Exploring a helical minibinder for a Nitrospinaceae nucleotidyltransferase

A tryptophan, its broad indole ring offered from the side of a helix, was the landmark of this site on a nucleotidyltransferase from Nitrospinaceae. A 72-residue minibinder lay against it with two helices. All structures and binding effects described here are model predictions, and experiments might show something different.

Target sequence: MTATPEELPPLNILLNQLDWNLQWLQQMEKNEPTDYFRDAALQRFEFTFNTAVKCIQGAARQIQDSCDSPEKCFALAERKEWVPGGIPWKNIVEDFRSMKTDTAQENADALFAKLTQYRELFKTLFDRLSALDADS

Starting binder sequence: SKLRRELKKIILKLFMEKVEKIEESVERKYDEFEKAGEGTKKAIKEVKKSARYVLKFIDDTYEILQRFLFEN

This is the structural model for those sequences.
Amino acid sequence: MTATPEELPPLNILLNQLDWNLQWLQQMEKNEPTDYFRDAALQRFEFTFNTAVKCIQGAARQIQDSCDSPEKCFALAERKEWVPGGIPWKNIVEDFRSMKTDTAQENADALFAKLTQYRELFKTLFDRLSALDADS
Amino acid sequence: SKLRRELKKIILKLFMEKVEKIEESVERKYDEFEKAGEGTKKAIKEVKKSARYVLKFIDDTYEILQRFLFEN
């Protein structure tokens, strides 16, 4: 995690950013992918993943909690039911980390094939955190 | 105020329209370069790196714009 509590934007800004990335990711999924669209979708998954973690951190701060890694943040989100139970978020973290390795290009098609599933998890996170933020 | 909120929506809409045109231009150049198959490995890597930087720049700019428009 590169963000700190004092550097973290307000949760509503983070949720707007998450929504924007989800909309763009969804548009990339609608057509047969060109090489650009596949690579762009993977880049937007990275942005979406990072923003989702920041959203969880922002929501955690509102309940006087914290998380300092993607693993801890998704575990917290699962305990708080901000994400559905039984979702393979460990696979999402593993895939995100694989994008940072020398083998990232070799794994690109496999990850692209999972993006709809991952987007739906992040969309659920967005919906649930938005509902909580609207009550504040 | 209501007027301020509507102006913020218009500014974000105009930004999104510019982003869409930028991405379309990047896509055309990216795919044309790969289709031609004539670049060196280094040149191909630089084109892909440039495309990723443009996408990162767009994402960072959206965050900055939102913070400017909505944090005050």
């Amino acid at each position: 995690m590169t963000a700190t509590p004092e550097e973290l934007p307000p949760l509503n800004i983070l949720l707007n950013q998450l929504d924007w990335n989800l909309q763009w990711l969804q548009q990339m999924e609608k057509n047969e992918p060109t090489d650009y669209f596949r690579d762009a979708a993977l880049q937007r998954f990275e942005f979406t993943f990072n923003t989702a973690v920041k959203c969880i951190q922002g929501a955690a701060r509102q309940i006087q909690d914290s998380c300092d890694s993607p693993e801890k943040c998704f575990a917290l989100a699962e305990r708080k039911e901000w994400v559905p139970g039984g979702i393979p978020w460990k696979n999402i973290v593993e895939d995100f980390r694989s994008m940072k390795t020398d083998t990232a290009q070799e794994n690109a098609d496999a990850l692209f094939a999972k993006l709809t599933q991952y987007r739906e998890l992040f969309k659920t996170l967005f919906d649930r955190l938005s509902a909580l933020d609207a009550d504040s | 105020s209501k007027l301020r909120r509507e102006l913020k929506k218009i500014i974000l809409k105009l930004f999104m329209e510019k982003v869409e045109k930028i991405e379309e231009s990047v896509e055309r150049k990216y795919d044309e370069f790969e289709k031609a198959g004539e670049g060196t490995k280094k040149a191909i890597k630089e084109v892909k790196k440039s495309a990723r930087y443009v996408l990162k720049f767009i994402d960072d700019t959206y965050e900055i714009l939102q913070r400017f428009l909505f944090e005050n």

That tryptophan was the target's Trp20, surrounded by the aromatic Trp24 and Phe47 and the polar Gln17 and Asn21. The binder's first helix ran past both tryptophans toward the target's Tyr36, while its second stretched from the target's Gln43 to Ile13. Each design mutated the best binder so far, called the template, and was compared with it.

The first design changed Leu55 to Val and Asp59 to Val, and was predicted to be a weaker binder than the template. Leu55 had rested against the target's Ala40, Gln43 and Phe47, while Asp59 had hydrogen-bonded to the target's Gln17 and Asn21. Valine is shorter than leucine and lacks aspartate's polar group, so either mutation could have hurt. The variant could not be placed reliably on the target.

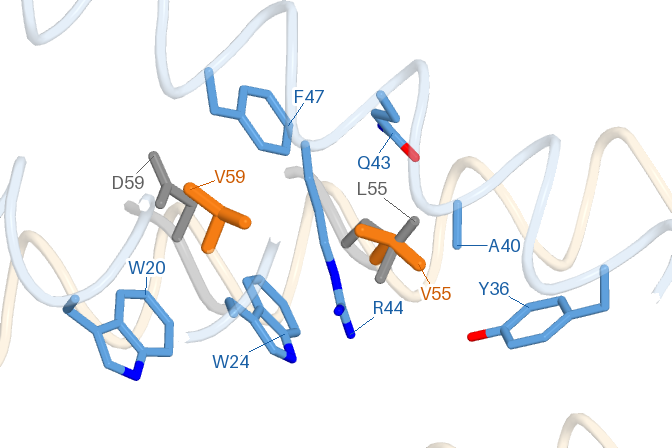
Leu55 to Val and Asp59 to Val near the target's Trp20, Gln43 and Phe47, with old side chains in gray, new ones in orange and target residues in blue. The close-ups each come from a single predicted structure, whose polar contacts are dashed; the description keeps to bonds found in a majority of the models.

With Glu23 changed to Lys, the binder was expected to underperform the template. The glutamate had touched the target's Trp24, close to Arg44. No dependable model of the complex emerged, but a positive lysine may have been unwelcome beside that arginine.

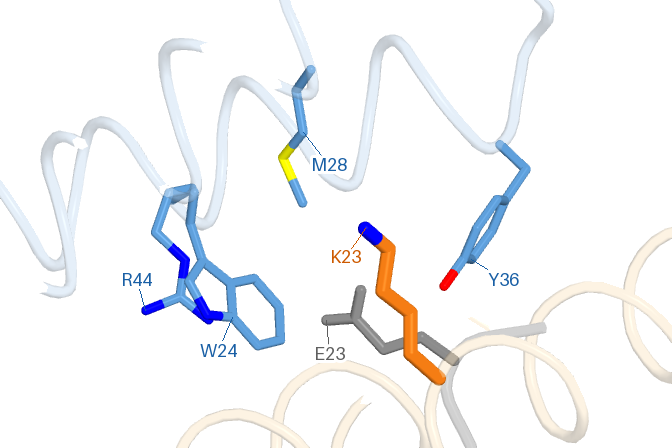
Glu23 to Lys, with the target's Trp24, Tyr36 and Arg44.

For Glu23 to Tyr, the prediction in a word was worse. An aromatic ring might seem a natural neighbor for the target's Trp24, yet the binder's placement became uncertain. Lysine and tyrosine both removed a negative charge, which hinted that the charge itself mattered.

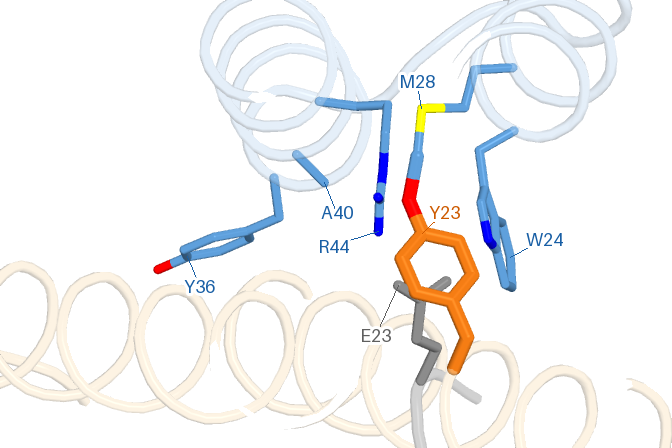
Glu23 to Tyr, with the target's Trp24, Tyr36 and Arg44.

The computed effect of Val19 to Ile together with Gln66 to Lys was negative. Val19 had touched the target's Trp24, and Gln66 had lain against the target's Ile13 while hydrogen-bonding to Asn16. Isoleucine adds only one carbon, whereas lysine replaces a neutral amide with a charge. With no trustworthy complex to inspect, their effects could not be separated.

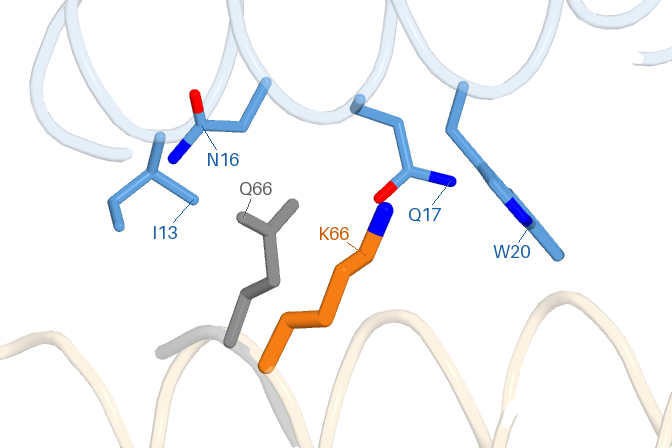
Gln66 to Lys, laid onto the earlier design's pose, with the target's Ile13, Asn16 and Gln17.

Combining Val26 to Tyr with Asp59 to Val gave what was predicted to be a weaker binder. Val26 had contacted the target's Tyr36, and the new arrangement was too uncertain to read. Both designs carrying Val59 had now fallen short, casting suspicion on the loss of aspartate's hydrogen bonds, though neither tested it alone.

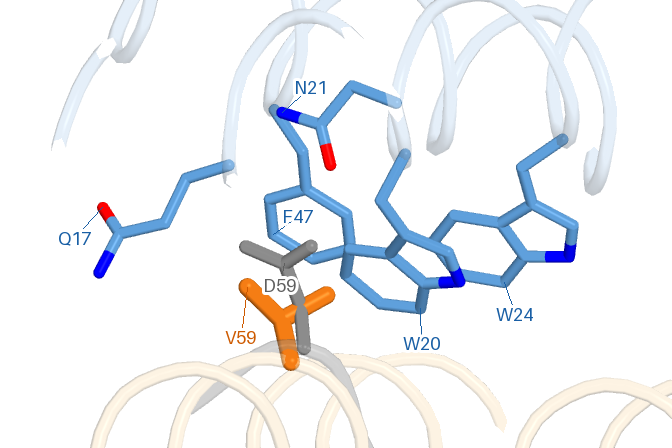
Asp59 to Val, with the target's Gln17, Trp20 and Asn21.

With Phe70 changed to Tyr, the binder roughly matched the template in predicted binding. The ring kept its contact with the target's Ile13 and also reached Asn12, while the binder's Phe15 came against the target's Trp20. The added hydroxyl formed no hydrogen bond to the target, which may explain why so little changed. The template kept Phe70.

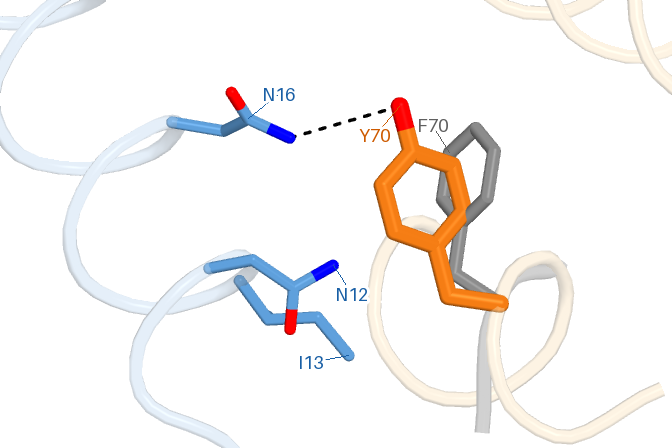
Phe70 to Tyr, with the target's Asn12, Ile13 and Asn16.

Gln66 to Met came out worse in the predictions. Methionine is about as long as glutamine but lacks the amide that had bonded to the target's Asn16, and the binder found no convincing position. Together with the earlier lysine variant, this suggested that position 66 preferred an amide.

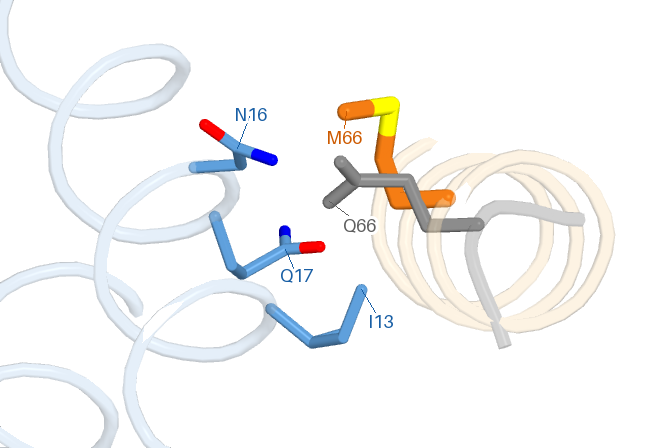
Gln66 to Met, with the target's Ile13, Asn16 and Gln17.

The predicted effect of Glu63 to Tyr on binding was strongly positive. Glutamate had made only a backbone-mediated hydrogen bond with the target's Gln17. Tyrosine preserved that bond and laid its side chain against the same residue, probably covering surface that a charged group had used poorly.

The interface also shifted elsewhere. The binder's Lys8 gained a hydrogen bond to the target's Asn16, and the binder's Leu12 and Phe15 closed on Trp20. In exchange, the binder's Tyr62 left the target's Gln17, and its Phe70 left Ile13. Some of the gain may therefore have come from a better-seated first helix. This design became the template, and Tyr63 was carried forward.

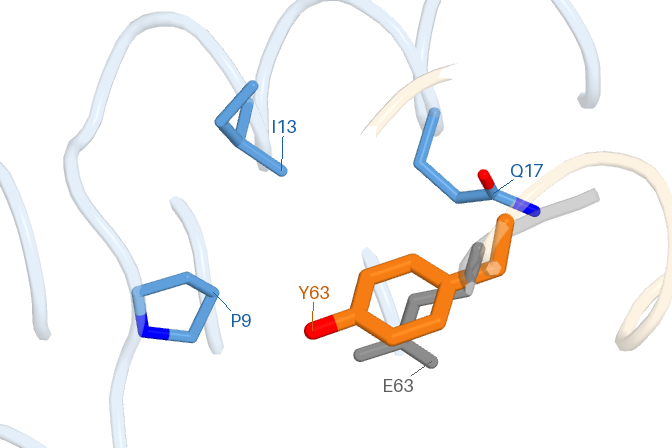
Glu63 to Tyr, with the target's Pro9, Ile13 and Gln17.

Against the new template, the Arg52 to His variant was predicted to be the weaker binder. Histidine retained arginine's contact with the target's Gln43 and even added a hydrogen bond to it. Farther away, however, the binder's Lys8, Leu12 and Met16 lost their respective contacts with the target's Asn16, Trp20 and Gln23. A local gain can evidently accompany a poorer fit overall.

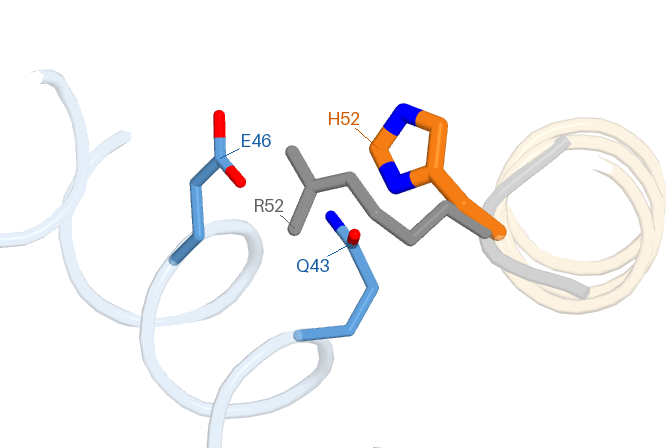
Arg52 to His, with the target's Gln43 and Glu46.

With Asp59 changed to Val on its own, the binder underperformed the template in the model. Aspartate had been hydrogen-bonding to the target's Gln17, Trp20 and Asn21, whereas valine offered only nonpolar contact with Trp20, Trp24 and Phe47. The binder's Tyr63 picked up bonds to the target's Asn21 and Thr51, but the binder's Lys8, Leu12 and Phe15 lost their hold. Despite its aromatic surroundings, this position seemed to need a hydrogen-bond acceptor, consistent with both earlier Val59 designs.

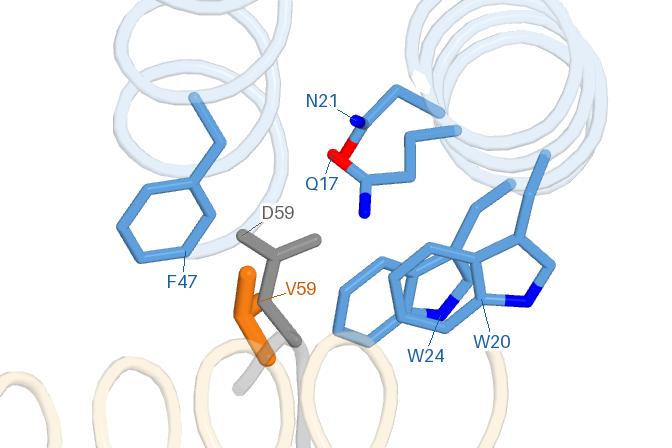
Asp59 to Val, with the target's Gln17, Trp20, Asn21 and Phe47.

In a word, the forecast for Arg67 to Thr was worse. Arginine's long side chain had lain against the target's Ile13, which the short threonine only grazed. The binder's Tyr63 moved onto Ile13 and its Phe70 onto Asn16, but the first helix again gave up contacts through Lys8, Leu12 and Met16. Reach may have been part of what arginine supplied.

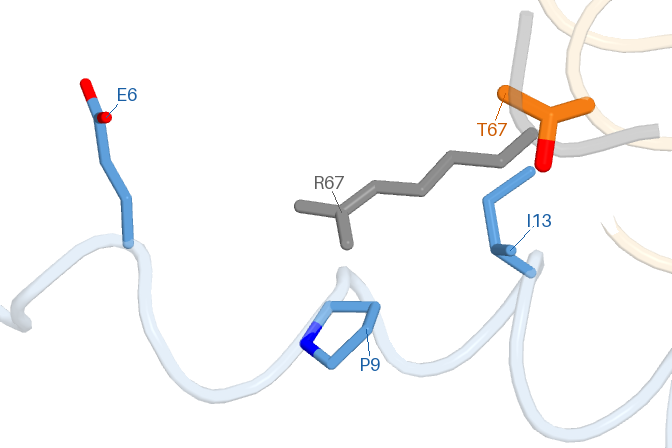
Arg67 to Thr, with the target's Glu6, Pro9 and Ile13.

Glu23 to Gln, paired with Arg52 to His, had a negative effect on predicted binding. In this template, Glu23 had formed a salt bridge with the target's Arg44 and hydrogen bonds to Trp24 and Tyr36. Glutamine touched Trp24 and hydrogen-bonded to Arg44, but lost the charge pairing and the link to Tyr36. His52 stayed against the target's Gln43. Since His52 alone had already been unfavorable, glutamine's share of the loss was unclear.

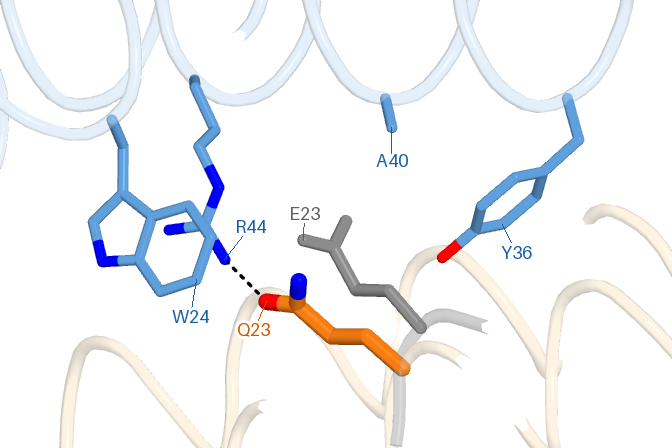
Glu23 to Gln, with the target's Trp24, Tyr36 and Arg44.

The Glu27 to Tyr variant was expected to be a much weaker binder than the template. Glutamate had hydrogen-bonded to the target's Thr34 and leaned on Tyr36, while tyrosine met Phe37 instead. The binder's Asp59 gained a salt bridge to the target's Arg44, but its Lys8, Leu12 and Glu20 lost contacts. The bulky ring may have displaced the first helix.

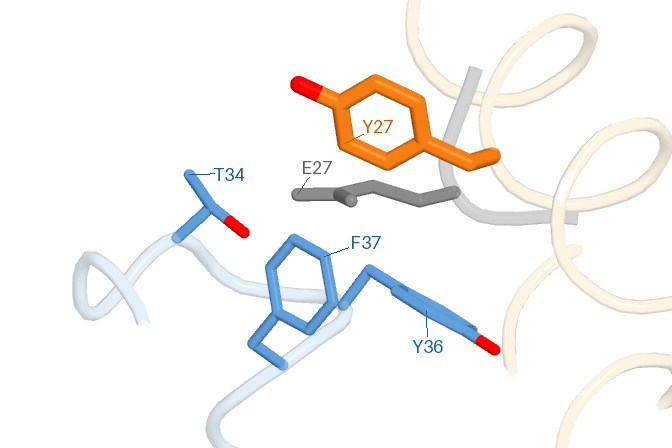
Glu27 to Tyr, with the target's Thr34, Tyr36 and Phe37.

With Tyr30 changed to Met and Lys56 to Trp, predicted binding fell far below the template's. Tyr30 had lain along the target's Asp35 and Tyr36 and hydrogen-bonded to Asp39, a bond methionine could not reproduce. Lys56 had rested on the target's Phe47. The complex could not be modelled with confidence, and either mutation might have been responsible.

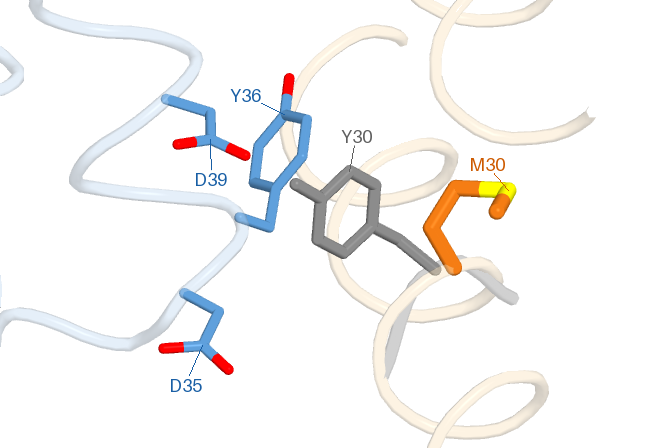
Tyr30 to Met, laid onto the earlier design's pose, with the target's Asp35, Tyr36 and Asp39.

The computed verdict on Lys56 to Leu was much worse. Leucine would seem well suited to the target's Phe47, yet no reliable bound arrangement was found. Lysine can lay its flexible carbon chain against a ring while keeping its charge in water, and perhaps neither leucine nor tryptophan could fill that role. The contacts alone did not explain so large a loss.

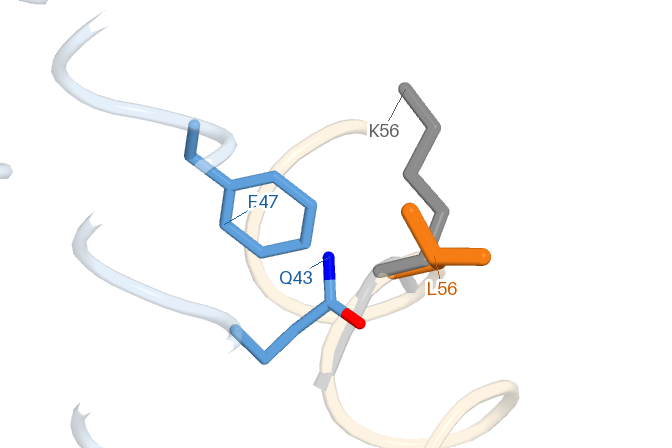
Lys56 to Leu, with the target's Gln43 and Phe47.

The modelled effect of Glu23 to Val with Lys56 to Trp was strongly negative. Valine removed the carboxylate that had engaged the target's Trp24, Tyr36 and Arg44, while tryptophan introduced bulk beside Phe47. The binder's position was unresolved, and both sites had been sensitive before, so neither could be singled out.

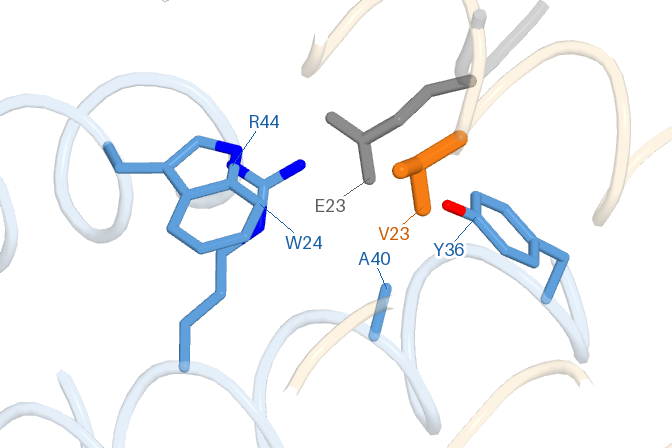
Glu23 to Val, laid onto the earlier design's pose, with the target's Trp24, Tyr36 and Arg44.

The Arg67 to Glu variant was predicted to bind far more weakly than the template, and it had no dependable placement. Like threonine, glutamate shortened the side chain that had reached the target's Ile13 and removed its positive charge. It also put a negative charge near the target's Glu6, which might account for the steeper loss.

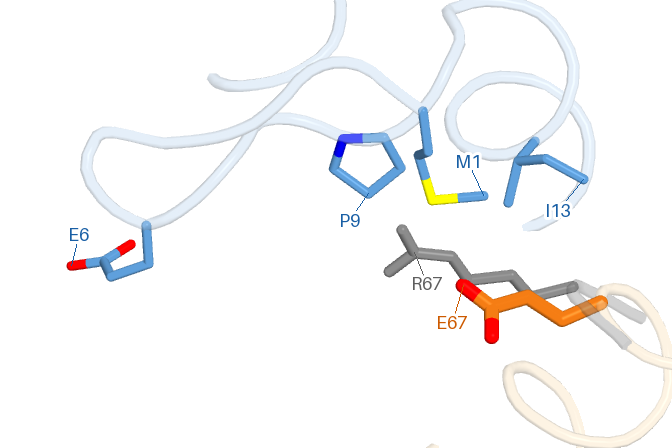
Arg67 to Glu, with the target's Glu6, Pro9 and Ile13.

With Val19 changed to Ile and Val26 to Tyr, the binder was predicted to outperform the template. Each larger side chain kept its partner, Ile19 against the target's Trp24 and Tyr26 against the target's Tyr36. Fuller coverage of those rings plausibly outweighed the loss of hydrogen bonds from the binder's Glu20 to the target's Gln27 and from the binder's Glu23 to Trp24. Neither mutation was tested alone, so the credit belonged to the pair, and both were kept. Each had appeared earlier in an unfavorable design, with a different partner and without Tyr63, which shows why a poor combination need not rule out its members.

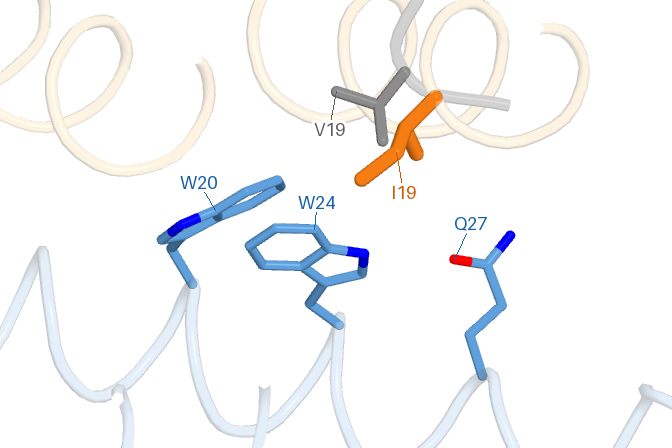
Val19 to Ile, with the target's Trp20, Trp24 and Gln27.

That design was the best overall. It carried Val19 to Ile, Val26 to Tyr and Glu63 to Tyr, had a confidently modelled interface, and was predicted to bind far better than the starting binder.

Final binder sequence: SKLRRELKKIILKLFMEKIEKIEESYERKYDEFEKAGEGTKKAIKEVKKSARYVLKFIDDTYYILQRFLFEN

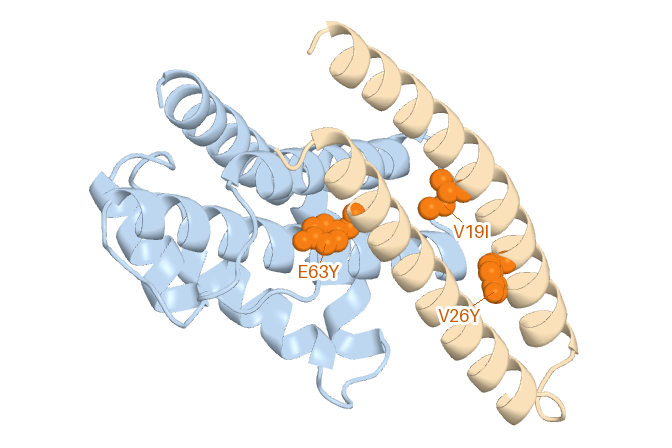
The whole final complex, with the target in pale blue, the binder in pale orange and the side chains that differ from the start as orange spheres.

For this target, the predictions favored nonpolar cover over the aromatic residues. The binder's Leu12, Phe15, Met16, Ile58 and Tyr62 surrounded the target's Trp20, and its Leu55 reached Trp24 and Phe47. The larger Ile19 and Tyr26 were favored as a pair against the target's Trp24 and Tyr36. The clearest single gain came from a tyrosine at binder position 63, lying against the target's Gln17.

The predictions also favored keeping polar partners within that cover: Asp59 for the target's Gln17, Trp20 and Asn21, Glu23 for its Arg44 and Tyr36, and Gln66 for its Asn16. Long, positive side chains were preferred at binder positions 52, 56 and 67, as was glutamate at 27, while Tyr30 supplied a hydrogen bond to the target's Asp39. The changes to avoid were replacing these polar residues with hydrophobic ones merely because a ring was nearby, reversing the charge at 23 or 67, and accepting a new local contact at the expense of the first helix's fit around the target's Trp20.